# Changing a helical minibinder against a radical SAM core domain protein

The site posed a problem of mixed chemistry: a binder had to cover hydrophobic side chains on the target's strands, and aromatic rings on the flanking helices, while accommodating nearby charges and polar backbone. The target was a radical SAM core domain-containing protein from Zestosphaera tikiterensis, and the binder had 79 residues. All structures and effects came from computation, and none was measured in an experiment.

Target sequence: MPPTHIKHHHQNKLEETATYKLFIPALKGRLSVVSLTSGGIVKIDWKAWTPQVYEALTGVNGVKAVERVKENVKLVNELSTSRPEPPLLVVSTLLVPGYVTIEEVEHIAEFLANVNPNIPYVLLAFYPKHLMSDLPTTSREHAFKAYEVARNAGLKEVFIGNVWLLSNSYTVKT

Starting binder: MFKLLLKDVDEAESAEELTEALILLKILAKRYAEAGHKGAKEMRSKLENIEEELEERGFSEEVKEEMKRIIEKAIKEAQ

Structure prediction before any mutation:
């Protein structure tokens, strides 16, 4: 199987050099207190709700990864609401065709909305490049239905990040 | 935080990188306006400049239209 996810940015920047923007992998341990107390943007890449799907996409222990992502979202959100200049929490999900279904997005969005309906949630269109080249680009129907279920779950700020990449290569069964 | 995102806009090499920076700017603009942050007016002005300069970036019309939509929403939210 090819690798199951696309890295968005370099991870693991030192706290001092990434004071406004952090990418937190699901399996990273505790968040740095310095980064969270200094403010900035903390982007959490939530790959999937179902542990088996998470593991299929990443090759890591899916049960541990999903549990850690939930813990990190709660922690960063708590810090983002309790400080005068809090970090900005943003959560994103890559819409990998055949893996990240509408139901996966719905469950993630419901969790986020229970934590804080004002958490920005970015849905990213998958584009096959060197990895997973046998999968299509995310369809418009897939992305827009995912957007709708995320909104219906109670999230107030939902975005589709790369709309121009969307295709009509498949439809999504509801 | 605003000035670092402007640097990301200036340094973005792909449509994906620029769009990510624009989405973050939109989110921040809403936060500044809700907090009554004095920087909201400066942010609105910079967003207008970014929108104008977008025509020079060589992206497809579909991509530029999406970026403009994000920028225009950010400008409205920065009021």
């Amino acid at each position: 199987m090819p690798p199951t996810h696309i890295k968005h940015h370099h991870q693991n920047k030192l706290e001092e050099t990434a004071t406004y923007k952090l990418f937190i992998p699901a399996l990273k341990g505790r968040l740095s207190v310095v980064s969270l107390t200094s403010g900035g943007i903390v982007k959490i890449d939530w790959k999937a709700w179902t542990p088996q799907v998470y593991e299929a996409l990443t090759g890591v222990n899916g049960v541990k990864a999903v549990e850690r992502v939930k813990e990190n979202v709660k922690l960063v959100n708590e810090l983002s609401t309790s400080r005068p200049e809090p970090p900005l929490l943003v959560v994103s999900t890559l819409l990998v065709p055949g893996y990240v279904t509408i139901e996966e997005v719905e469950h993630i969005a419901e969790f986020l909305a229970n934590v804080n309906p004002n958490i920005p949630y970015v849905l990213l269109a998958f584009y096959p490049k060197h990895l997973m080249s046998d999968l299509p680009t995310t369809s418009r129907e897939h992305a827009f239905k995912a957007y709708e279920v995320a909104r219906n779950a109670g999230l107030k700020e939902v975005f589709i990040g790369n709309v121009w990449l969307l295709s009509n290569s498949y439809t999504v069964k509801t | 935080m605003f000035k670092l995102l402007l640097k990301d806009v200036d340094e973005a090499e792909s449509a994906e990188e620029l769009t990510e920076a624009l989405i973050l700017l939109k989110i921040l603009a809403k936060r500044y306006a809700e907090a009554g942050h004095k920087g909201a007016k400066e942010m609105r002005s910079k967003l207008e400049n970014i929108e104008e300069e977008l025509e020079e970036r060589g992206f497809s019309e579909e991509v530029k239209e999406e970026m403009k939509r994000i920028i225009e929403k950010a400008i409205k939210e920065a009021q």

Every change was made in the binder. Each mutant was built on the running best, initially the starting design, and compared with it.

## Glutamate 62 to aspartate, valine 63 to leucine, glutamate 66 to arginine

All three helix 4 residues lay against target Trp164, and Glu66 also met target Val163. The mutant ranked far worse and could not be placed reliably on the target. Larger side chains at 63 and 66 may have crowded the tryptophan.

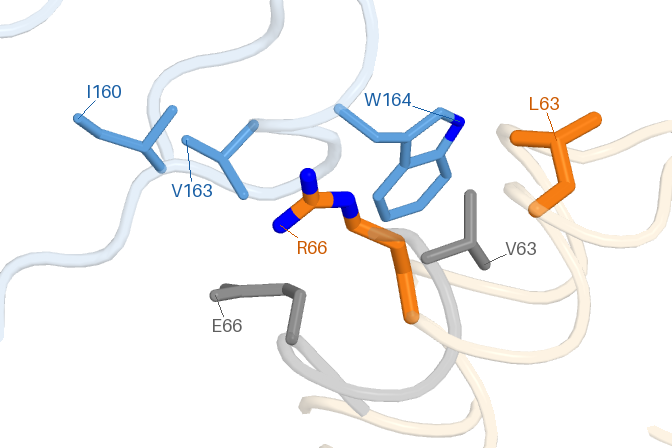
Glutamate 66 to arginine and valine 63 to leucine near target Ile160, Val163 and Trp164, with old side chains gray, new ones orange and target residues blue. Throughout, dashed lines are the polar contacts of just the one model drawn; a bond that most other predictions lack is treated as absent in the text.

## Methionine 1 to isoleucine, alanine 15 to glycine, glutamate 16 to glutamine, glutamate 20 to asparagine

Met1 rested on target Gly40 and Ile41. In helix 2, Ala15 touched target Trp164, Glu16 grazed that region, and Glu20 formed a salt bridge with target Lys43. Computed binding went down, and the binding mode became uncertain. Neutral asparagine could not preserve the salt bridge, and glycine may have loosened the helix.

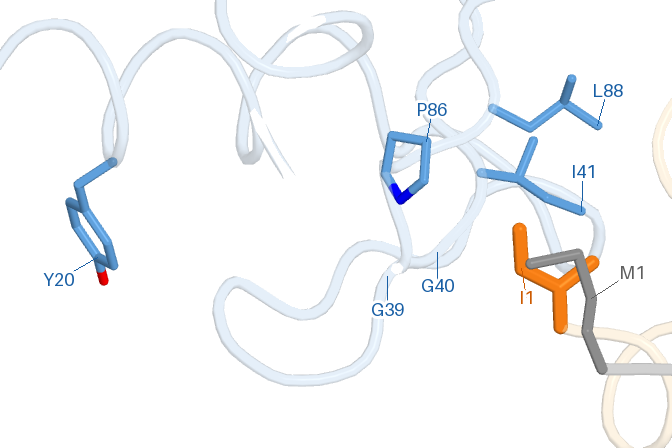
Methionine 1 to isoleucine near target Gly40, Ile41 and Leu88.

## Leucine 4 to glutamine, aspartate 8 to isoleucine, leucine 24 to alanine, arginine 31 to methionine

In helix 1, Leu4 packed against target Tyr20 and Asp8 hydrogen-bonded to it. In helix 2, Leu24 covered target Ile41, while Arg31 bonded to the backbone of target Asn118 and paired with target Glu157. The calculation strongly disfavored this mutant, yielding no dependable complex. Giving up polar bonds and hydrophobic cover together probably cost too much.

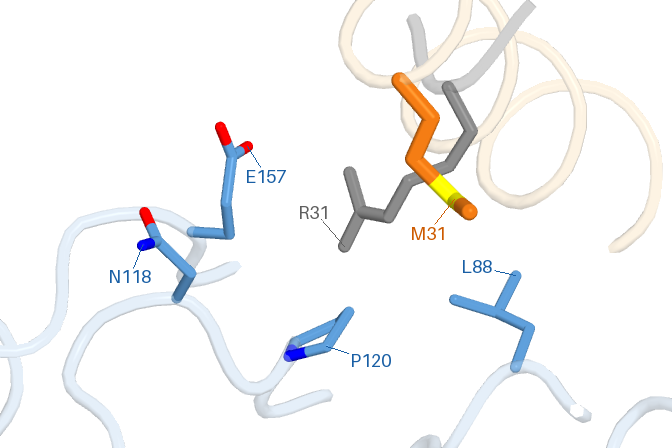
Arginine 31 to methionine near target Leu88, Asn118, Pro120 and Glu157.

## Serine 14 to threonine, glutamate 66 to alanine

Ser14, in a loop, had no lasting target contact, and Glu66 lay on target Val163 and Trp164. The ranking hardly moved. Ala66 still reached the tryptophan, suggesting that the carboxylate was dispensable, but the binder shifted and its Met1 and Leu5 left target Ile41.

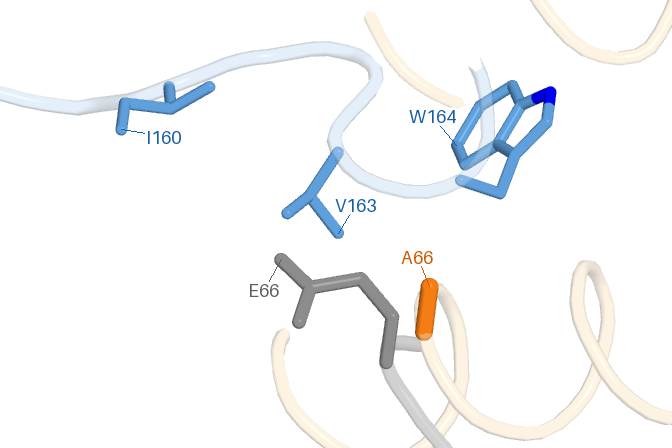
Glutamate 66 to alanine beside target Ile160, Val163 and Trp164.

## Leucine 4 to alanine, glutamate 20 to aspartate

Leu4 leaned on target Tyr20, and Glu20 paired with target Lys43. Computed binding stayed about level. Ala4 lost contact, while the shorter Asp20 kept the salt bridge, so its charge seemed more important than its length. The binder moved, and its Arg31 traded target Glu157 for packing on target Leu88.

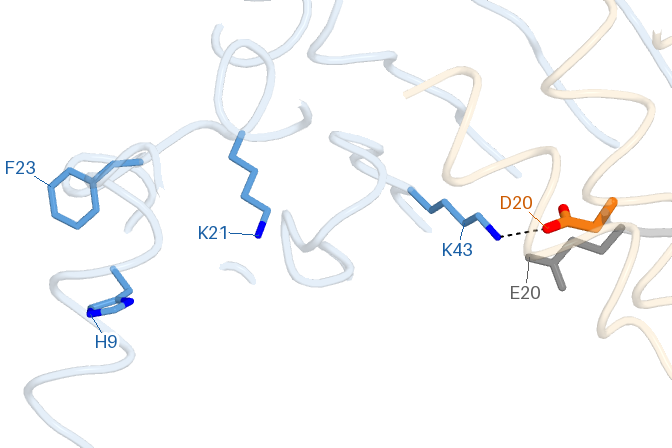
Glutamate 20 to aspartate near target Lys21, Phe23 and Lys43.

## Threonine 19 to aspartate, lysine 30 to arginine

In helix 2, Thr19 touched target Trp164 and Lys30 formed a salt bridge with target Glu157. The mutant was predicted to bind much more tightly and became the running best. Asp19 stayed against the tryptophan and added a hydrogen bond to the backbone of target Asn162, while Arg30 kept the salt bridge. The binder resettled, bringing its Met67 onto the tryptophan. A carboxylate accepts backbone hydrogen bonds well, which may explain the gain, though neither change was tested alone.

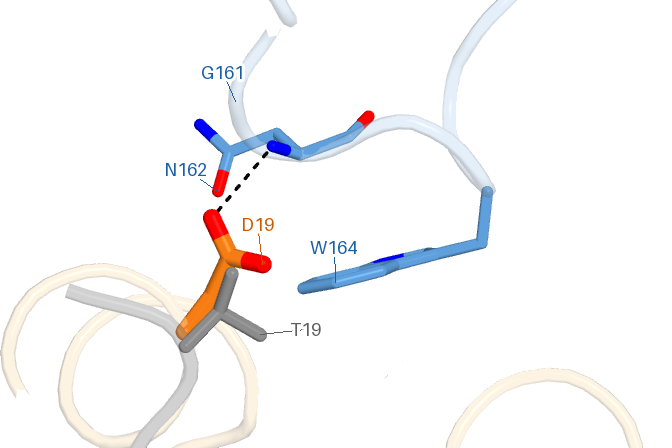
Threonine 19 to aspartate beside target Gly161, Asn162 and Trp164.

## Leucine 28 to tyrosine, arginine 30 to tyrosine

Leu28, in helix 2, had no regular partner on the target, whereas Arg30 paired with target Glu157. These changes were expected to hurt badly, and no trustworthy placement emerged. Tyrosine lacked the charge for that pairing, and the rings may have been too bulky.

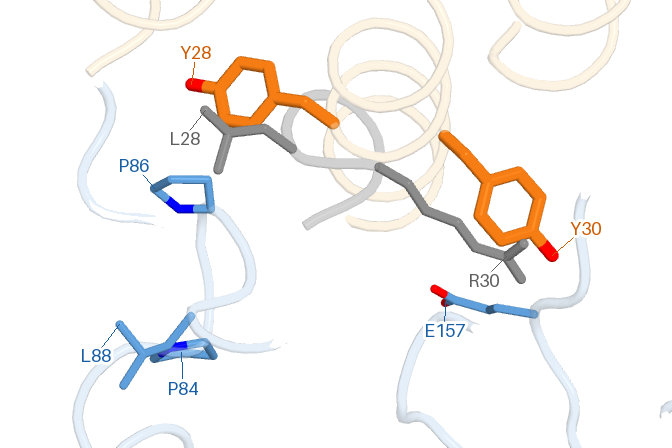
Leucine 28 and arginine 30 to tyrosine near target Pro86, Leu88 and Glu157.

## Leucine 4 to aspartate, arginine 30 to alanine, arginine 31 to glutamine, tyrosine 32 to histidine

Leu4 now lay on target Ser38 and Gly39, with a backbone hydrogen bond to the serine. Both arginines paired with target Glu157, Arg31 also bonded to target Asn118, and Tyr32 made no stable contact. Computed binding fell steeply. Asp4 merely packed on the serine, Ala30 scarcely reached the glutamate, and Gln31 lay on target Leu88. Binder Glu62 and Val63 left target Trp164 as binder Ile70 arrived. Losing the positive charges was a likely cause.

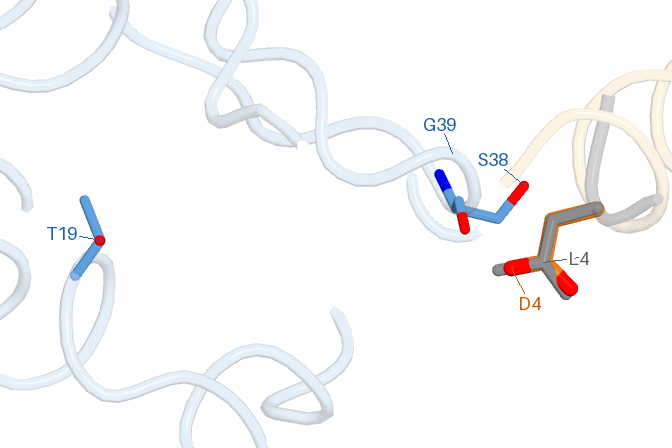
Leucine 4 to aspartate near target Thr19, Ser38 and Gly39.

## Isoleucine 23 to tryptophan, leucine 28 to tryptophan

Ile23, in helix 2, sat against target Val122 and Phe159, while Leu28 was outside the steady interface. The pair ranked much worse, leaving the binder's position unresolved. Large indole rings probably kept the helix from lying close to the target's strands.

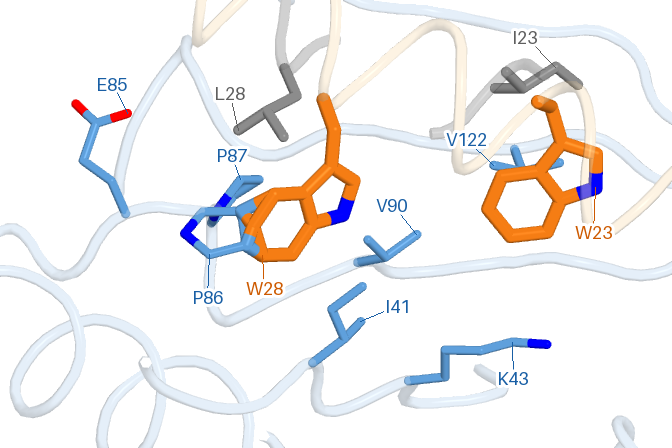
Isoleucine 23 and leucine 28 to tryptophan near target Ile41, Pro86, Val90 and Val122.

## Methionine 1 to glycine, arginine 31 to serine, glutamate 66 to lysine

Met1 only brushed the target around Gly39. Arg31 held target Asn118 and Glu157, and Glu66 lay on target Val163 and Trp164. Far weaker binding was predicted, with no reliable arrangement of the chains. Serine was presumably too short to replace arginine's bonds, although the other changes could also have contributed.

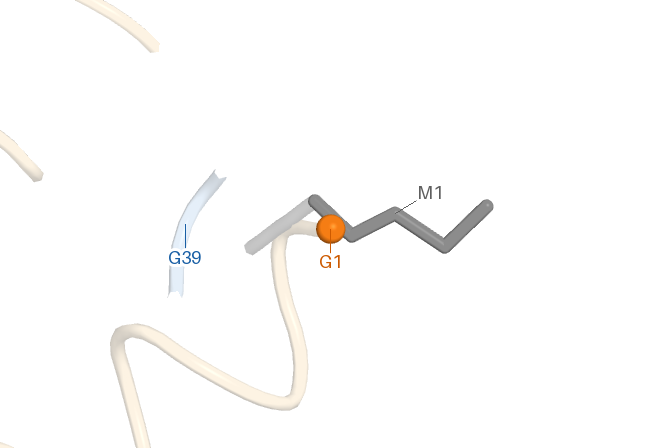
Methionine 1 to glycine near target Gly39, with the mutant superimposed on the earlier design's pose.

## Glycine 39 to asparagine, glutamate 66 to alanine, lysine 68 to arginine

Gly39 in helix 3 and Lys68 in helix 4 had no persistent contacts, while Glu66 packed against target Val163 and Trp164. The calculation favored this mutant, which became the running best. Ala66 only skimmed those residues, and Asn39 and Arg68 found no partners. The contacts did not explain the gain, and Ala66 had earlier appeared in a neutral mutant.

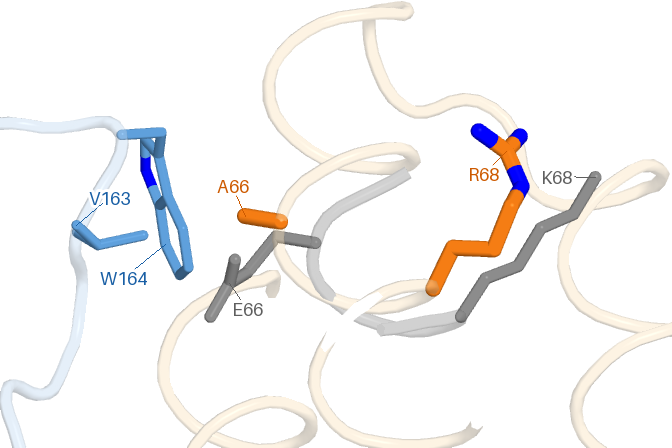
Glutamate 66 to alanine and lysine 68 to arginine, with target Val163 and Trp164.

## Glutamate 11 to arginine, lysine 76 to arginine

Neither Glu11 in helix 1 nor Lys76 in helix 4 engaged the target. The changes were expected to make little difference. The arginines also stayed clear of it, probably explaining why even a charge reversal was tolerated.

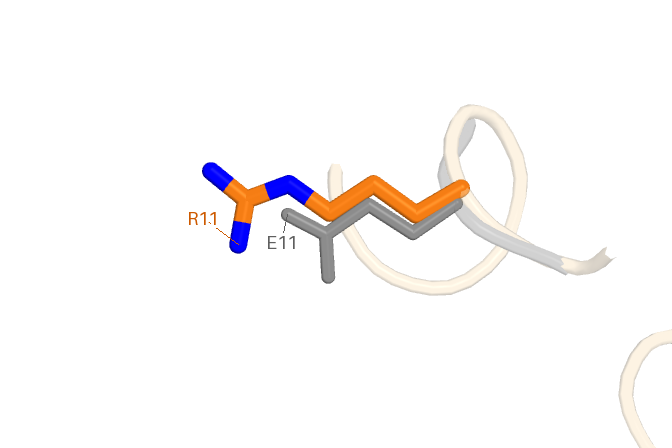
Glutamate 11 to arginine, with no target residue near enough to draw.

## Serine 14 to threonine, glutamate 20 to aspartate, valine 63 to alanine, lysine 73 to glutamate

Glu20 packed and paired with target Lys43, and Val63 touched target Trp164. Ser14 and helix 4's Lys73 lacked steady contacts. Computed binding went up, making this the running best. Asp20 retained the salt bridge and Ala63 the tryptophan contact. Binder Glu16 gained target Asn162, while binder Glu62 left the tryptophan. Smaller side chains may have fitted more snugly, but no single change could be credited.

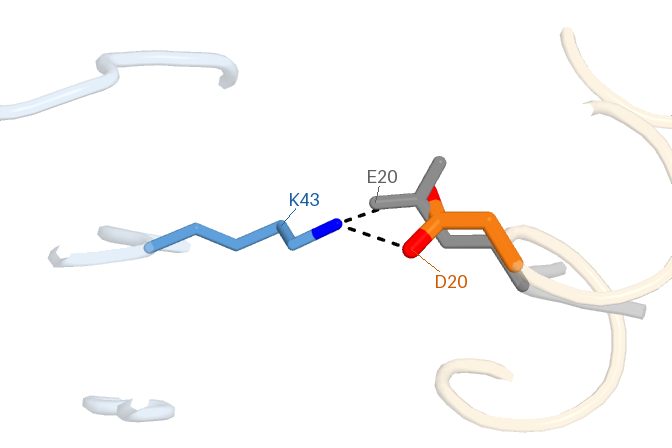
Glutamate 20 to aspartate beside target Lys43.

## Leucine 4 to histidine, lysine 7 to methionine, arginine 31 to aspartate, glutamate 62 to tyrosine

Leu4 was back on target Tyr20, and Lys7 in helix 1 had no partner. Arg31 bound target Asn118 and Glu157, and Glu62 grazed target Trp164. The mutant was heavily disfavored by the calculation. His4 and Met7 made no lasting contact, and Tyr62 remained marginal. Asp31 only brushed target Leu88, which binder Met1 left. An acid replacing arginine likely both broke its bonds and repelled the target glutamate.

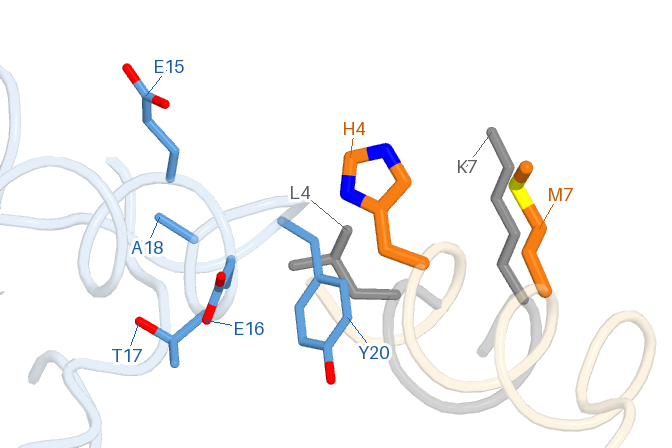
Leucine 4 to histidine and lysine 7 to methionine near target Glu16, Ala18 and Tyr20.

## Leucine 4 to arginine, lysine 26 to leucine, lysine 46 to glycine

Leu4 touched target Tyr20, Lys26 in helix 2 lay on target Phe159, and Lys46 in helix 3 was free of the target. This mutant ranked about the same. Arg4 moved to target Ser38, and Leu26 kept the phenylalanine contact, suggesting that lysine's hydrocarbon stem had done the packing. As the binder shifted, its Met1 reached target Gly39 and its Arg30 target Phe159.

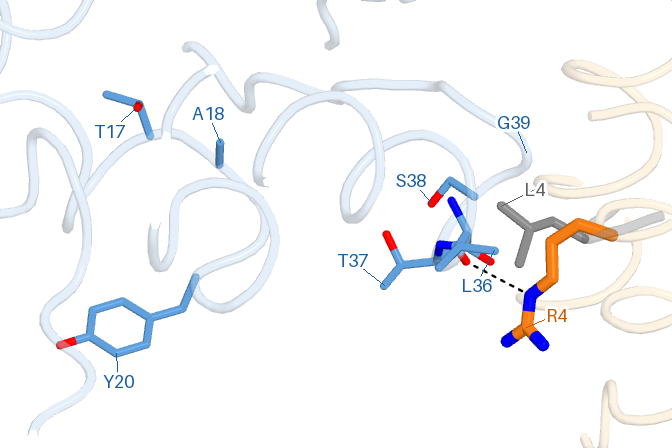
Leucine 4 to arginine near target Tyr20, Ser38 and Gly39.

## The resulting design

The best design overall carried Thr14, Asp19, Asp20, Arg30, Asn39, Ala63, Ala66, Arg68 and Glu73. It ranked far better than the start, with a confidently modelled interface.

Final binder: MFKLLLKDVDEAETAEELDDALILLKILARRYAEAGHKNAKEMRSKLENIEEELEERGFSEEAKEAMRRIIEEAIKEAQ

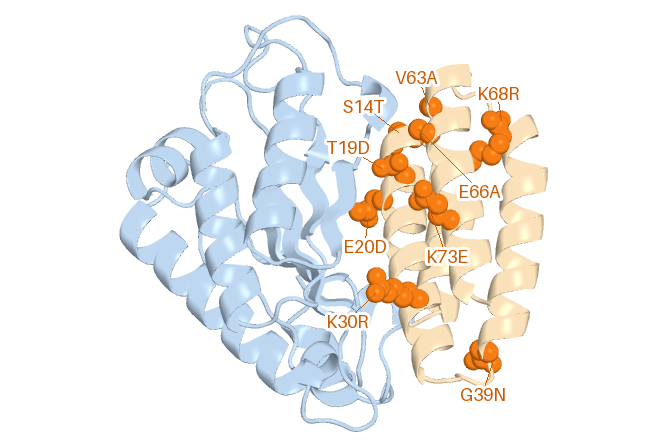
The final complex, with the target pale blue, the binder pale orange and side chains differing from the start as orange spheres.

## What the target wanted

The predictions favored an interface carried by helix 2. At its center, medium-sized hydrophobic Ile23, Leu24 and Ile27 covered target Val90, Val122 and Phe159. At one end, Asp19 bonded to the backbone of target Asn162, and an acid at 20 paired with target Lys43. At the other, Arg30 and Arg31 met target Glu157, with Arg31 also holding the backbone of target Asn118. Alanines at 15, 63 and 66 sufficed around target Trp164, while binder positions 4 and 26 allowed some variety.

Mutants that replaced Arg31, removed the charge at 20 or 30, put aromatic rings at 23 or 28, or placed a long basic residue at 66 were all disfavored. Those changes always came with others, so each remained a suspected liability rather than an isolated cause.